# Design review: a nanobody against a Kocuria LSM domain-containing protein

Target, the Kocuria LSM domain-containing protein: MRTLRGLEGAKVMVNLTNGDALVGRLARTGRDYLDLTSAELRSRQDSGSLDGTVIIPAAQIAWVQVVG

Starting nanobody: QVQLQESGGGLVEAGGSLRLSCLGSGLVSSIVRSGWFRQAPGKEREFVASIFAENGITNYADSVKGRFTISRDNAKNTVYLQMSSLKPEDTAVYYCAGLLSSRETVWGQGTQVTVSS

The site centred on a target strand carrying A62, W63 and Q65. Binder R33, F37, S50, A97, L99 and T105 surrounded target W63, while binder R103 reached the target's N-terminal loop. Numbering is sequential along each chain, without an antibody scheme. All structures and binding effects here are computed estimates that would need confirming by experiment.

## S34→N/L99→F/R103→Q

Binder S34 grazed target W63 and L99 packed against it. R103 hydrogen-bonded to the backbone of target T3 and R5 and lay against L7. My read of the prediction was a large loss in affinity. No reliable binding mode emerged, and the three edits could not be separated.

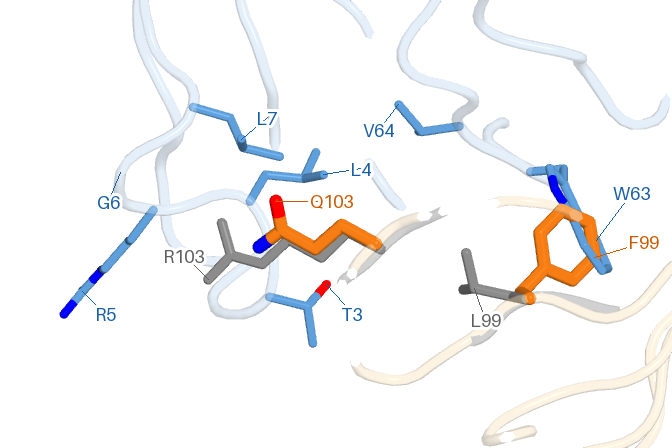
R103→Q and L99→F overlaid on the earlier pose near target T3, R5, L7 and W63, with old side chains gray, new ones orange and target residues blue. The close-ups each come from a single predicted structure, whose polar contacts are dashed; some don't hold up in repeat predictions, and the text doesn't count them.

## S34→W/N59→R

Binder S34 skimmed target W63, and N59, in CDR2, lightly touched target T17, I61 and A62. The variant's affinity was estimated to be higher than the starting design's. W34 remained marginal, but R59 hydrogen-bonded to the backbone of target A59 and I61. Those bonds may have helped, though neither edit was isolated. Both were carried forward.

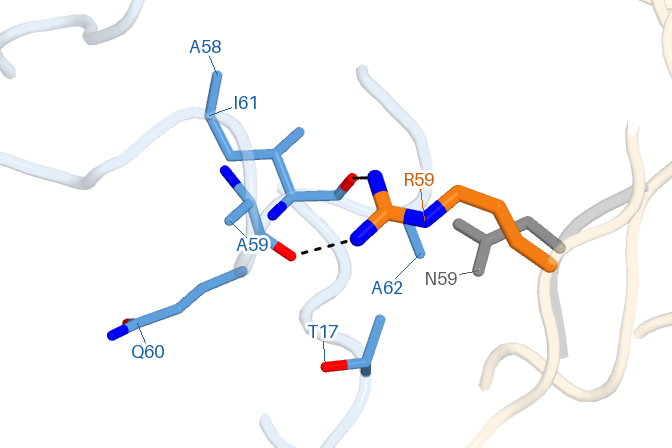
N59→R beside target T17, A59 and I61.

## V32→P/R33→A/T105→S

Binder V32 had no steady contact. R33 and T105 both packed on target W63, with R33 hydrogen-bonding to the target A62 backbone and T105 to W63. Between this candidate and the best design so far, the predicted better binder was the latter, by far. The candidate could not be placed reliably, perhaps because smaller side chains uncovered the tryptophan or proline distorted CDR1.

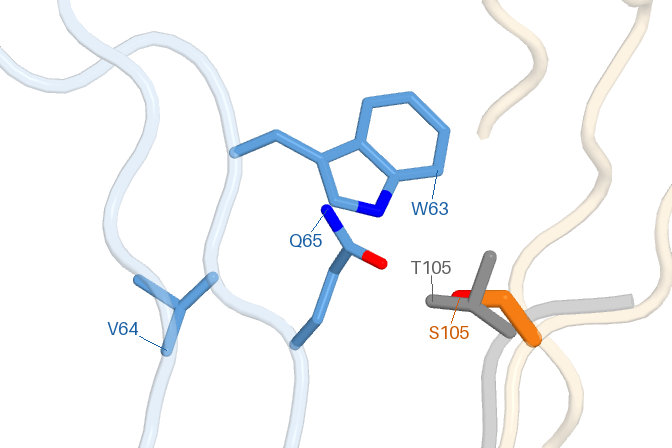
T105→S overlaid on the earlier pose near target W63 and Q65.

## G35→D/R59→K

Binder G35 sat at the edge of target W63, and R59 bonded to the backbone of target A59 and I61. With these edits, predicted binding weakened sharply. No dependable pose was found. A carboxylate beside the indole could be costly, and lysine offers fewer bonding geometries than arginine.

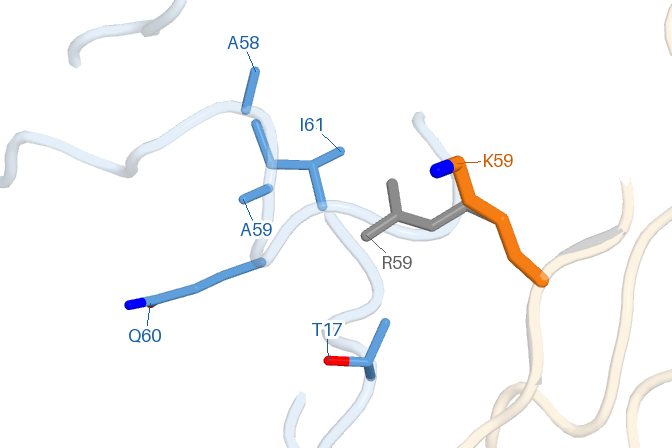
R59→K overlaid on the earlier pose near target A59 and I61.

## T105→I

Binder T105, in CDR3, packed against target W63 and hydrogen-bonded to it. In the computational screen, this edit was predicted to weaken binding greatly. The model settled on no clear pose. Isoleucine lacks threonine's hydroxyl and is bulkier, either of which could have mattered in this arrangement.

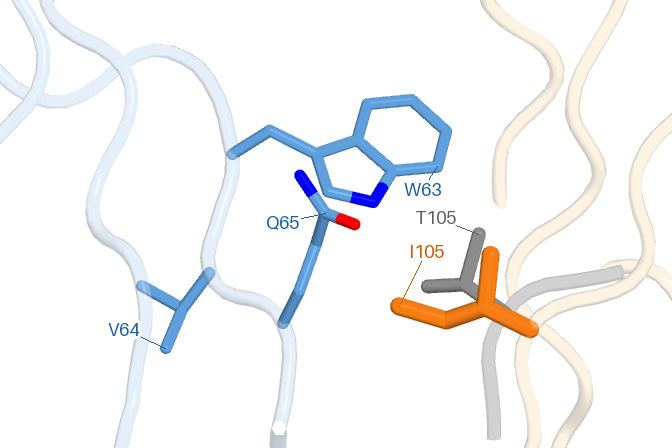
T105→I overlaid on the earlier pose near target W63 and Q65.

## R33→L/N55→T/R59→N

Binder R33 lay on target W63 and bonded to the A62 backbone, N55 had no steady partner, and R59 bonded to the backbone of target A59 and I61. I read the prediction as a large gain in affinity, and all three edits were kept.

The pose shifted. L33 packed on target W63 and V64, and T55 brushed target M1 and R31. The restored N59 packed on target T17, A59 and I61 and bonded to the backbone of A58 and I61. Binder S50 now bonded to the target A62 backbone, and V32 met target T3 and L4, while framework contacts with target N15, T17 and R42 were lost. The new seating plausibly combined nonpolar packing with short backbone bonds, but no single edit could be credited.

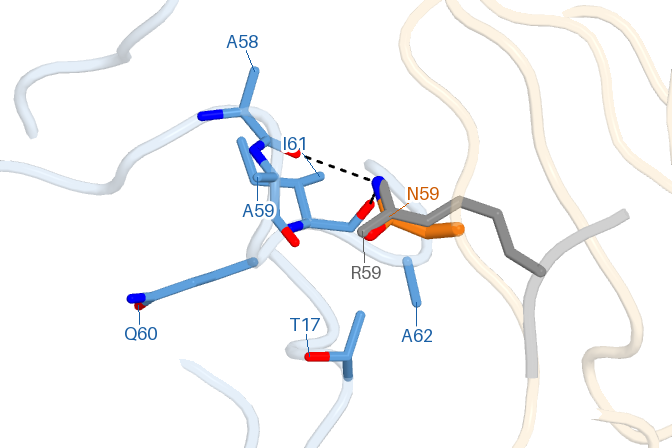
R59→N beside target T17, A58, A59 and I61.

## V32→L

Binder V32, in CDR1, rested on target T3 and L4. The variant's affinity was estimated to exceed that of the best design so far. L32 packed on target L4 and L7, its extra reach probably suiting this pair of leucines. Binder F52 also gained target T3, I57 gained target D32, and E54 formed a salt bridge with target R5, though a few other loop contacts disappeared. The edit was carried forward.

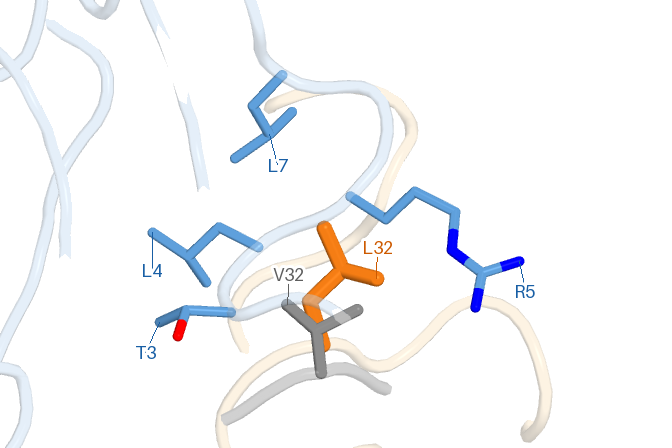
V32→L beside target T3, L4 and L7.

## F52→A/R103→Y

Binder F52 packed on target T3, L4, A58 and I61, and R103 by now lay on target A10 and V66. Of the two designs, the best so far was predicted to bind much better. A52 made no steady contact, and the pose moved. Y103 bonded to target T3 and V66 and packed on L4 and L7, which binder L32 lost. Removing the phenyl ring and displacing L32 were both plausible costs.

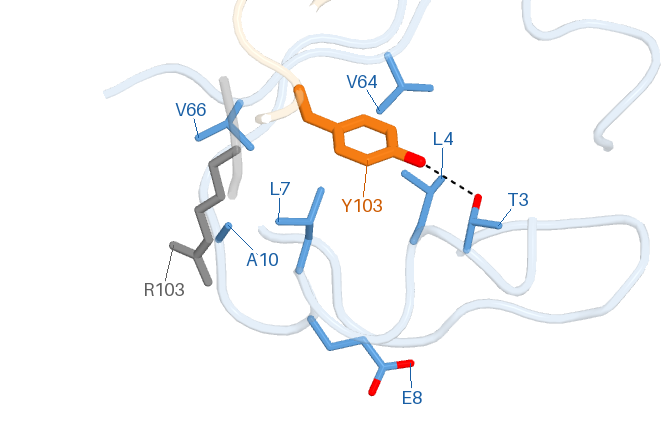
R103→Y beside target T3, L4, L7 and V66.

## L32→D/L33→W/S50→Y

Binder L32 covered target L4 and L7, L33 covered target W63 and V64, and S50 touched W63 while bonding to the target A62 backbone. With these edits, modelled binding fell steeply. No trustworthy complex emerged. A charge facing leucines and two large rings crowding the tryptophan could each have contributed.

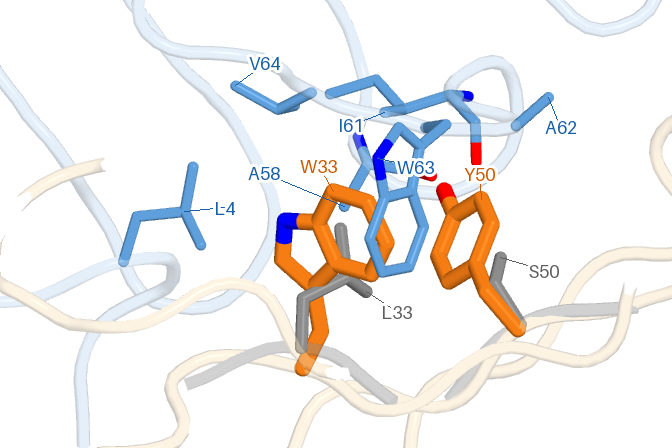
L33→W and S50→Y overlaid on the earlier pose near target A62, W63 and V64.

## L32→A/T55→N/T105→I

Binder L32 packed on target L4 and L7. T55 grazed target M1, R2, T3 and R31, and T105 now only grazed target W63. The screen predicted much weaker binding. A32 reached target T3 and L4 but not L7, N55 bonded to the target R31 backbone, and I105 packed on target W63 and Q65. These additions apparently did not offset shorter reach at position 32 and the loss of binder E54's salt bridge.

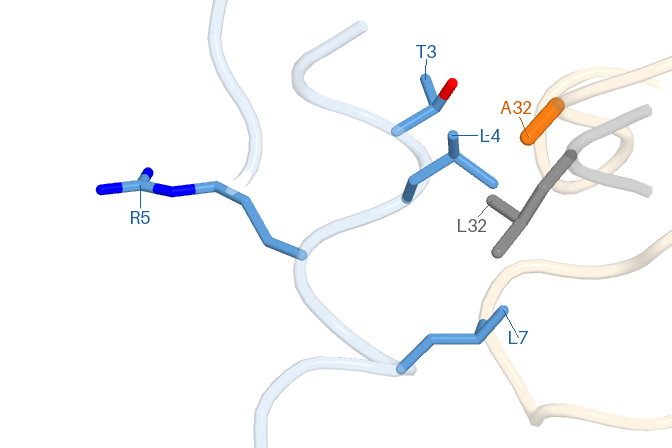
L32→A beside target T3, L4 and L7.

## S50→I/I57→V/N59→D

Binder S50 bonded to the target A62 backbone, I57 packed on target D32 and A58, and N59 bonded to the backbone of target A58 and I61. My reading was a large predicted drop in affinity. The pose was uncertain. Isoleucine has no hydroxyl and aspartate cannot normally donate side-chain hydrogen bonds, so both backbone anchors may have failed.

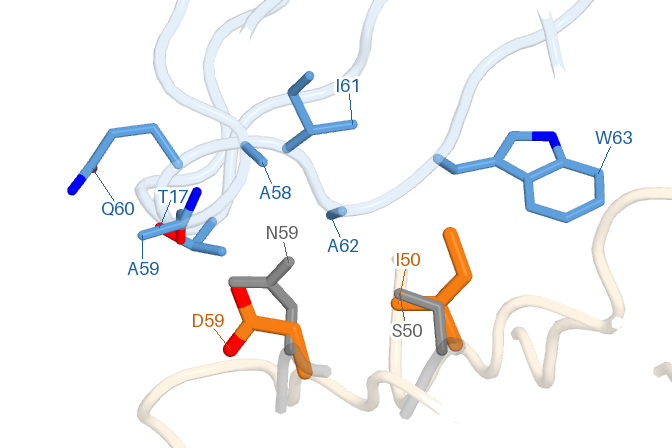
N59→D and S50→I near target A58, I61 and A62.

## T55→N

Binder T55 made only glancing contact with target M1, R2, T3 and R31. The variant's estimated affinity was far below that of the best design so far. N55 bonded to the target R31 backbone, binder R103 gained target L7, and binder L99 lost target L4. The contacts did not explain so large a drop; threonine may have helped shape CDR2. This edit could also account for much of the loss with L32→A/T55→N/T105→I.

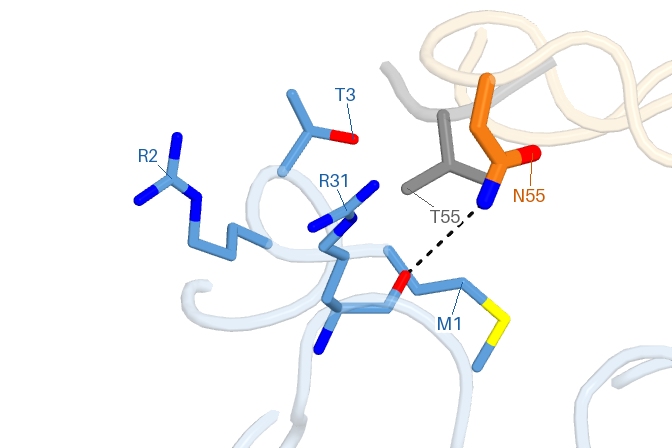
T55→N beside target M1, R2, T3 and R31.

## I57→L

Binder I57 packed on target D32 and A58. Of the variant and the best design so far, the prediction strongly favored the latter. L57 kept only target A58. Binder F52 slid from target T3 and L4 toward M1, and L33 lost target V64. Since the isomers differ in branching, isoleucine's shape probably helped seat the neighboring residues.

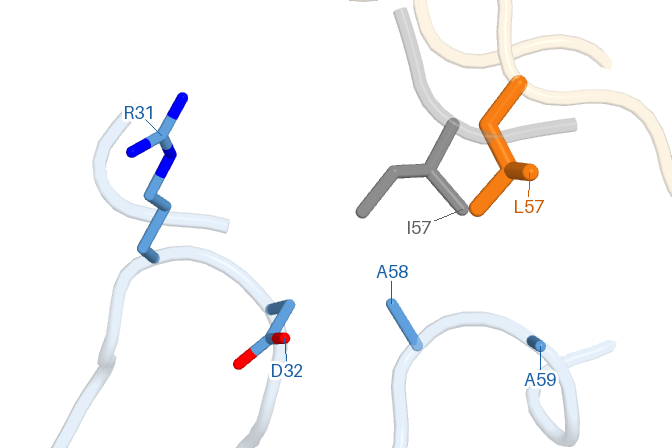
I57→L beside target D32 and A58.

## L33→I/E54→Y/N59→L

Binder L33 packed on target W63 and V64. E54 lay against target M1 and R2, bonding to the R2 backbone and pairing with R5. N59 bonded to the backbone of target A58 and I61. With these edits, computed binding became much weaker. I33 exchanged target V64 for L4, Y54 had no steady contact, and L59 packed without hydrogen bonding. Losing polar anchors at both positions was a likely cost.

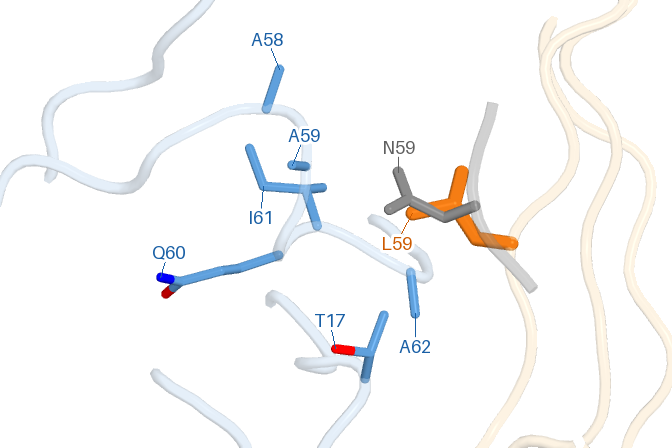
N59→L beside target T17, A59, I61 and A62.

## L33→Q/I57→V/S101→Y

Binder L33 sat on target W63 and V64, I57 on target D32 and A58, and S101 barely reached target L7. In the screen, this combination was predicted to weaken binding substantially. Q33 stayed on target W63 and bonded to the backbone of A62 and V64, while Y101 met target G6. V57 lost target D32, and binder E54's salt bridge broke. The new bonds perhaps failed to repay the burial of a polar amide.

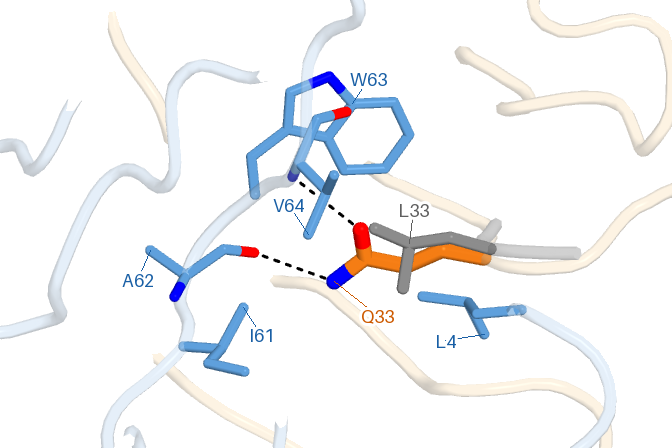
L33→Q beside target A62, W63 and V64.

## F52→Y

Binder F52 bridged target T3 and L4 in the N-terminal loop and A58 and I61 across the site. I took the prediction as a loss in affinity, clear but not large. Y52 kept the other contacts but lost target I61, suggesting that the hydroxyl fitted poorly in this mostly nonpolar space.

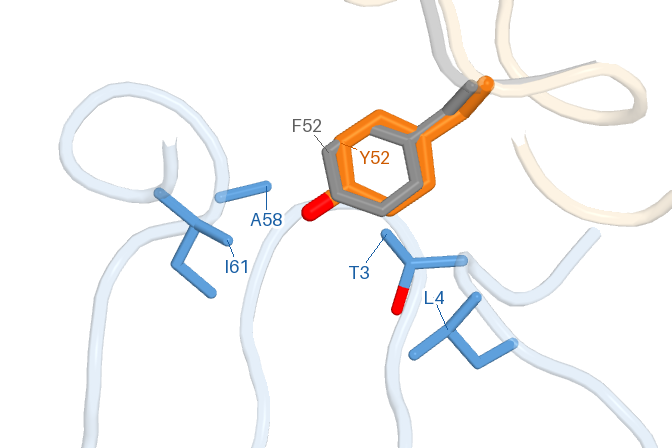
F52→Y beside target T3, L4, A58 and I61.

## L32→F/G35→N/E54→D

Binder L32 packed on target L4 and L7, G35 bordered target W63, and E54 engaged target M1, R2 and R5. Affinity was estimated to be much lower than for the best design so far. No convincing pose resulted. Added bulk at 32 or 35 may have clashed, or aspartate may have been too short to reach target R5.

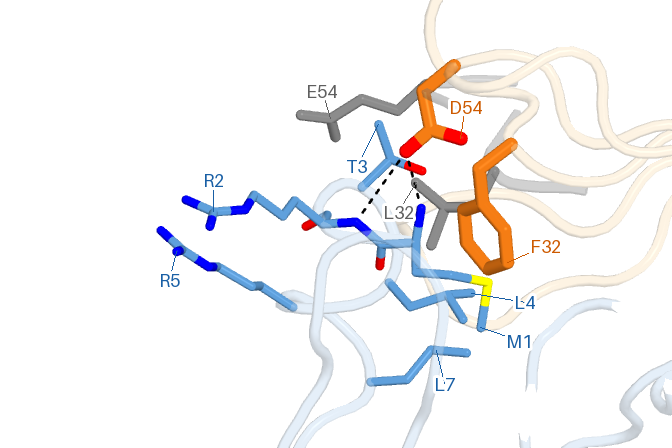
E54→D and L32→F near target R2, L4, R5 and L7.

## G35→Y

Binder G35 scarcely touched target W63. Between the variant and the best design so far, the latter was predicted to bind far better. Y35 packed on target W63 and bonded to the V64 backbone, but binder L33 lost W63, and E54 lost its bonds to target R2 and R5. Glycine probably left room that the rest of the interface needed.

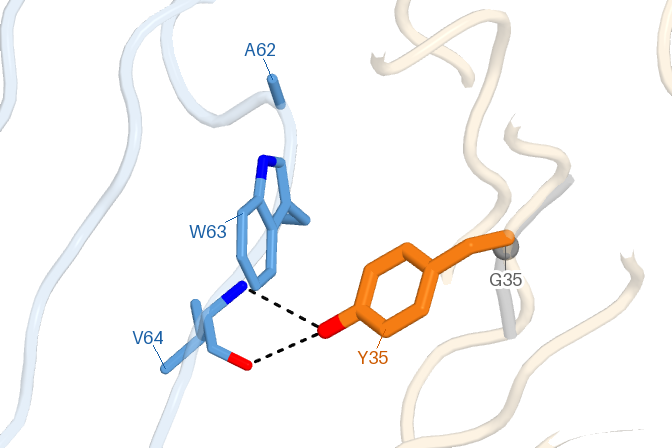
G35→Y beside target A62, W63 and V64.

## L32→E/L33→E

Binder L32 and L33 together covered target L4, L7, W63 and V64. With two glutamates there, predicted binding dropped heavily. The complex could not be modelled with confidence, probably because adjacent negative charges faced a nonpolar surface.

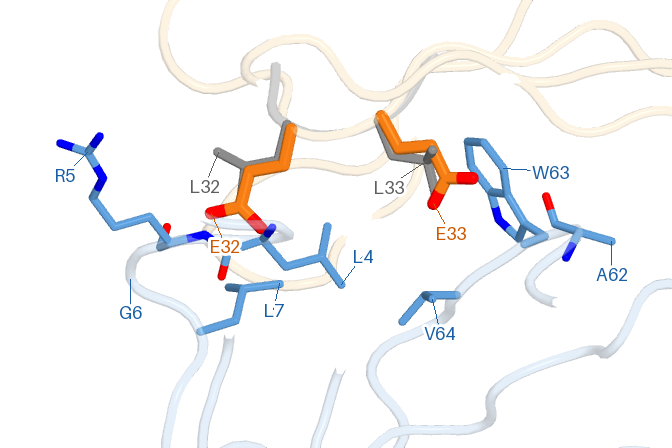
L32→E and L33→E overlaid on the earlier pose near target L4, L7, W63 and V64.

## The best design and what the target wants

The best design carried V32→L/R33→L/S34→W/N55→T, with position 59 back at asparagine. It was predicted to bind far better than the start, with a confidently modelled interface.

Final sequence: QVQLQESGGGLVEAGGSLRLSCLGSGLVSSILLWGWFRQAPGKEREFVASIFAETGITNYADSVKGRFTISRDNAKNTVYLQMSSLKPEDTAVYYCAGLLSSRETVWGQGTQVTVSS

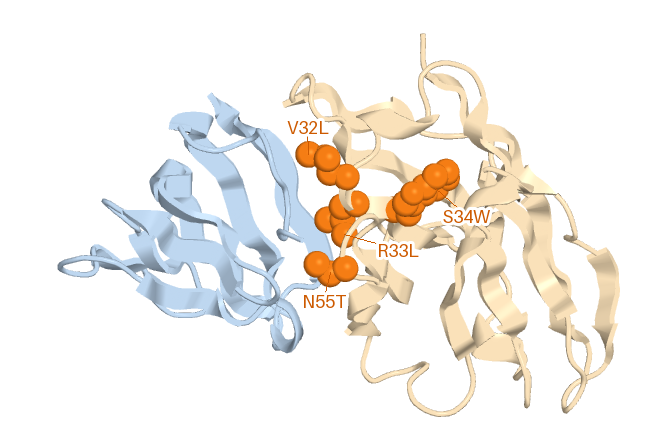
The whole final complex, with the target pale blue, the binder pale orange and side chains that differ from the start as orange spheres.

The predictions favored nonpolar cover for target L4, L7, W63 and V64, supplied by binder leucines at 32, 33 and 99. Binder F37 and A97 also enclosed target W63, with glycine at 35 apparently leaving room. In CDR2, they favored phenylalanine at 52, spanning target L4 and I61, isoleucine at 57 against target D32 and A58, and threonine at 55 despite its faint contacts.

Around that core, the favored design placed binder S50 and N59 against the backbone of target A58, I61 and A62, paired E54 with target R5, and rested R103 on target A10 and V66. Those four positions were changed only alongside others, so their individual importance was less certain, as was that of W34.

The predictions argued against charges at binder 32 and 33, bulk at 35, a hydroxyl on the ring at 52, and extra hydrogen bonds gained at the expense of existing packing.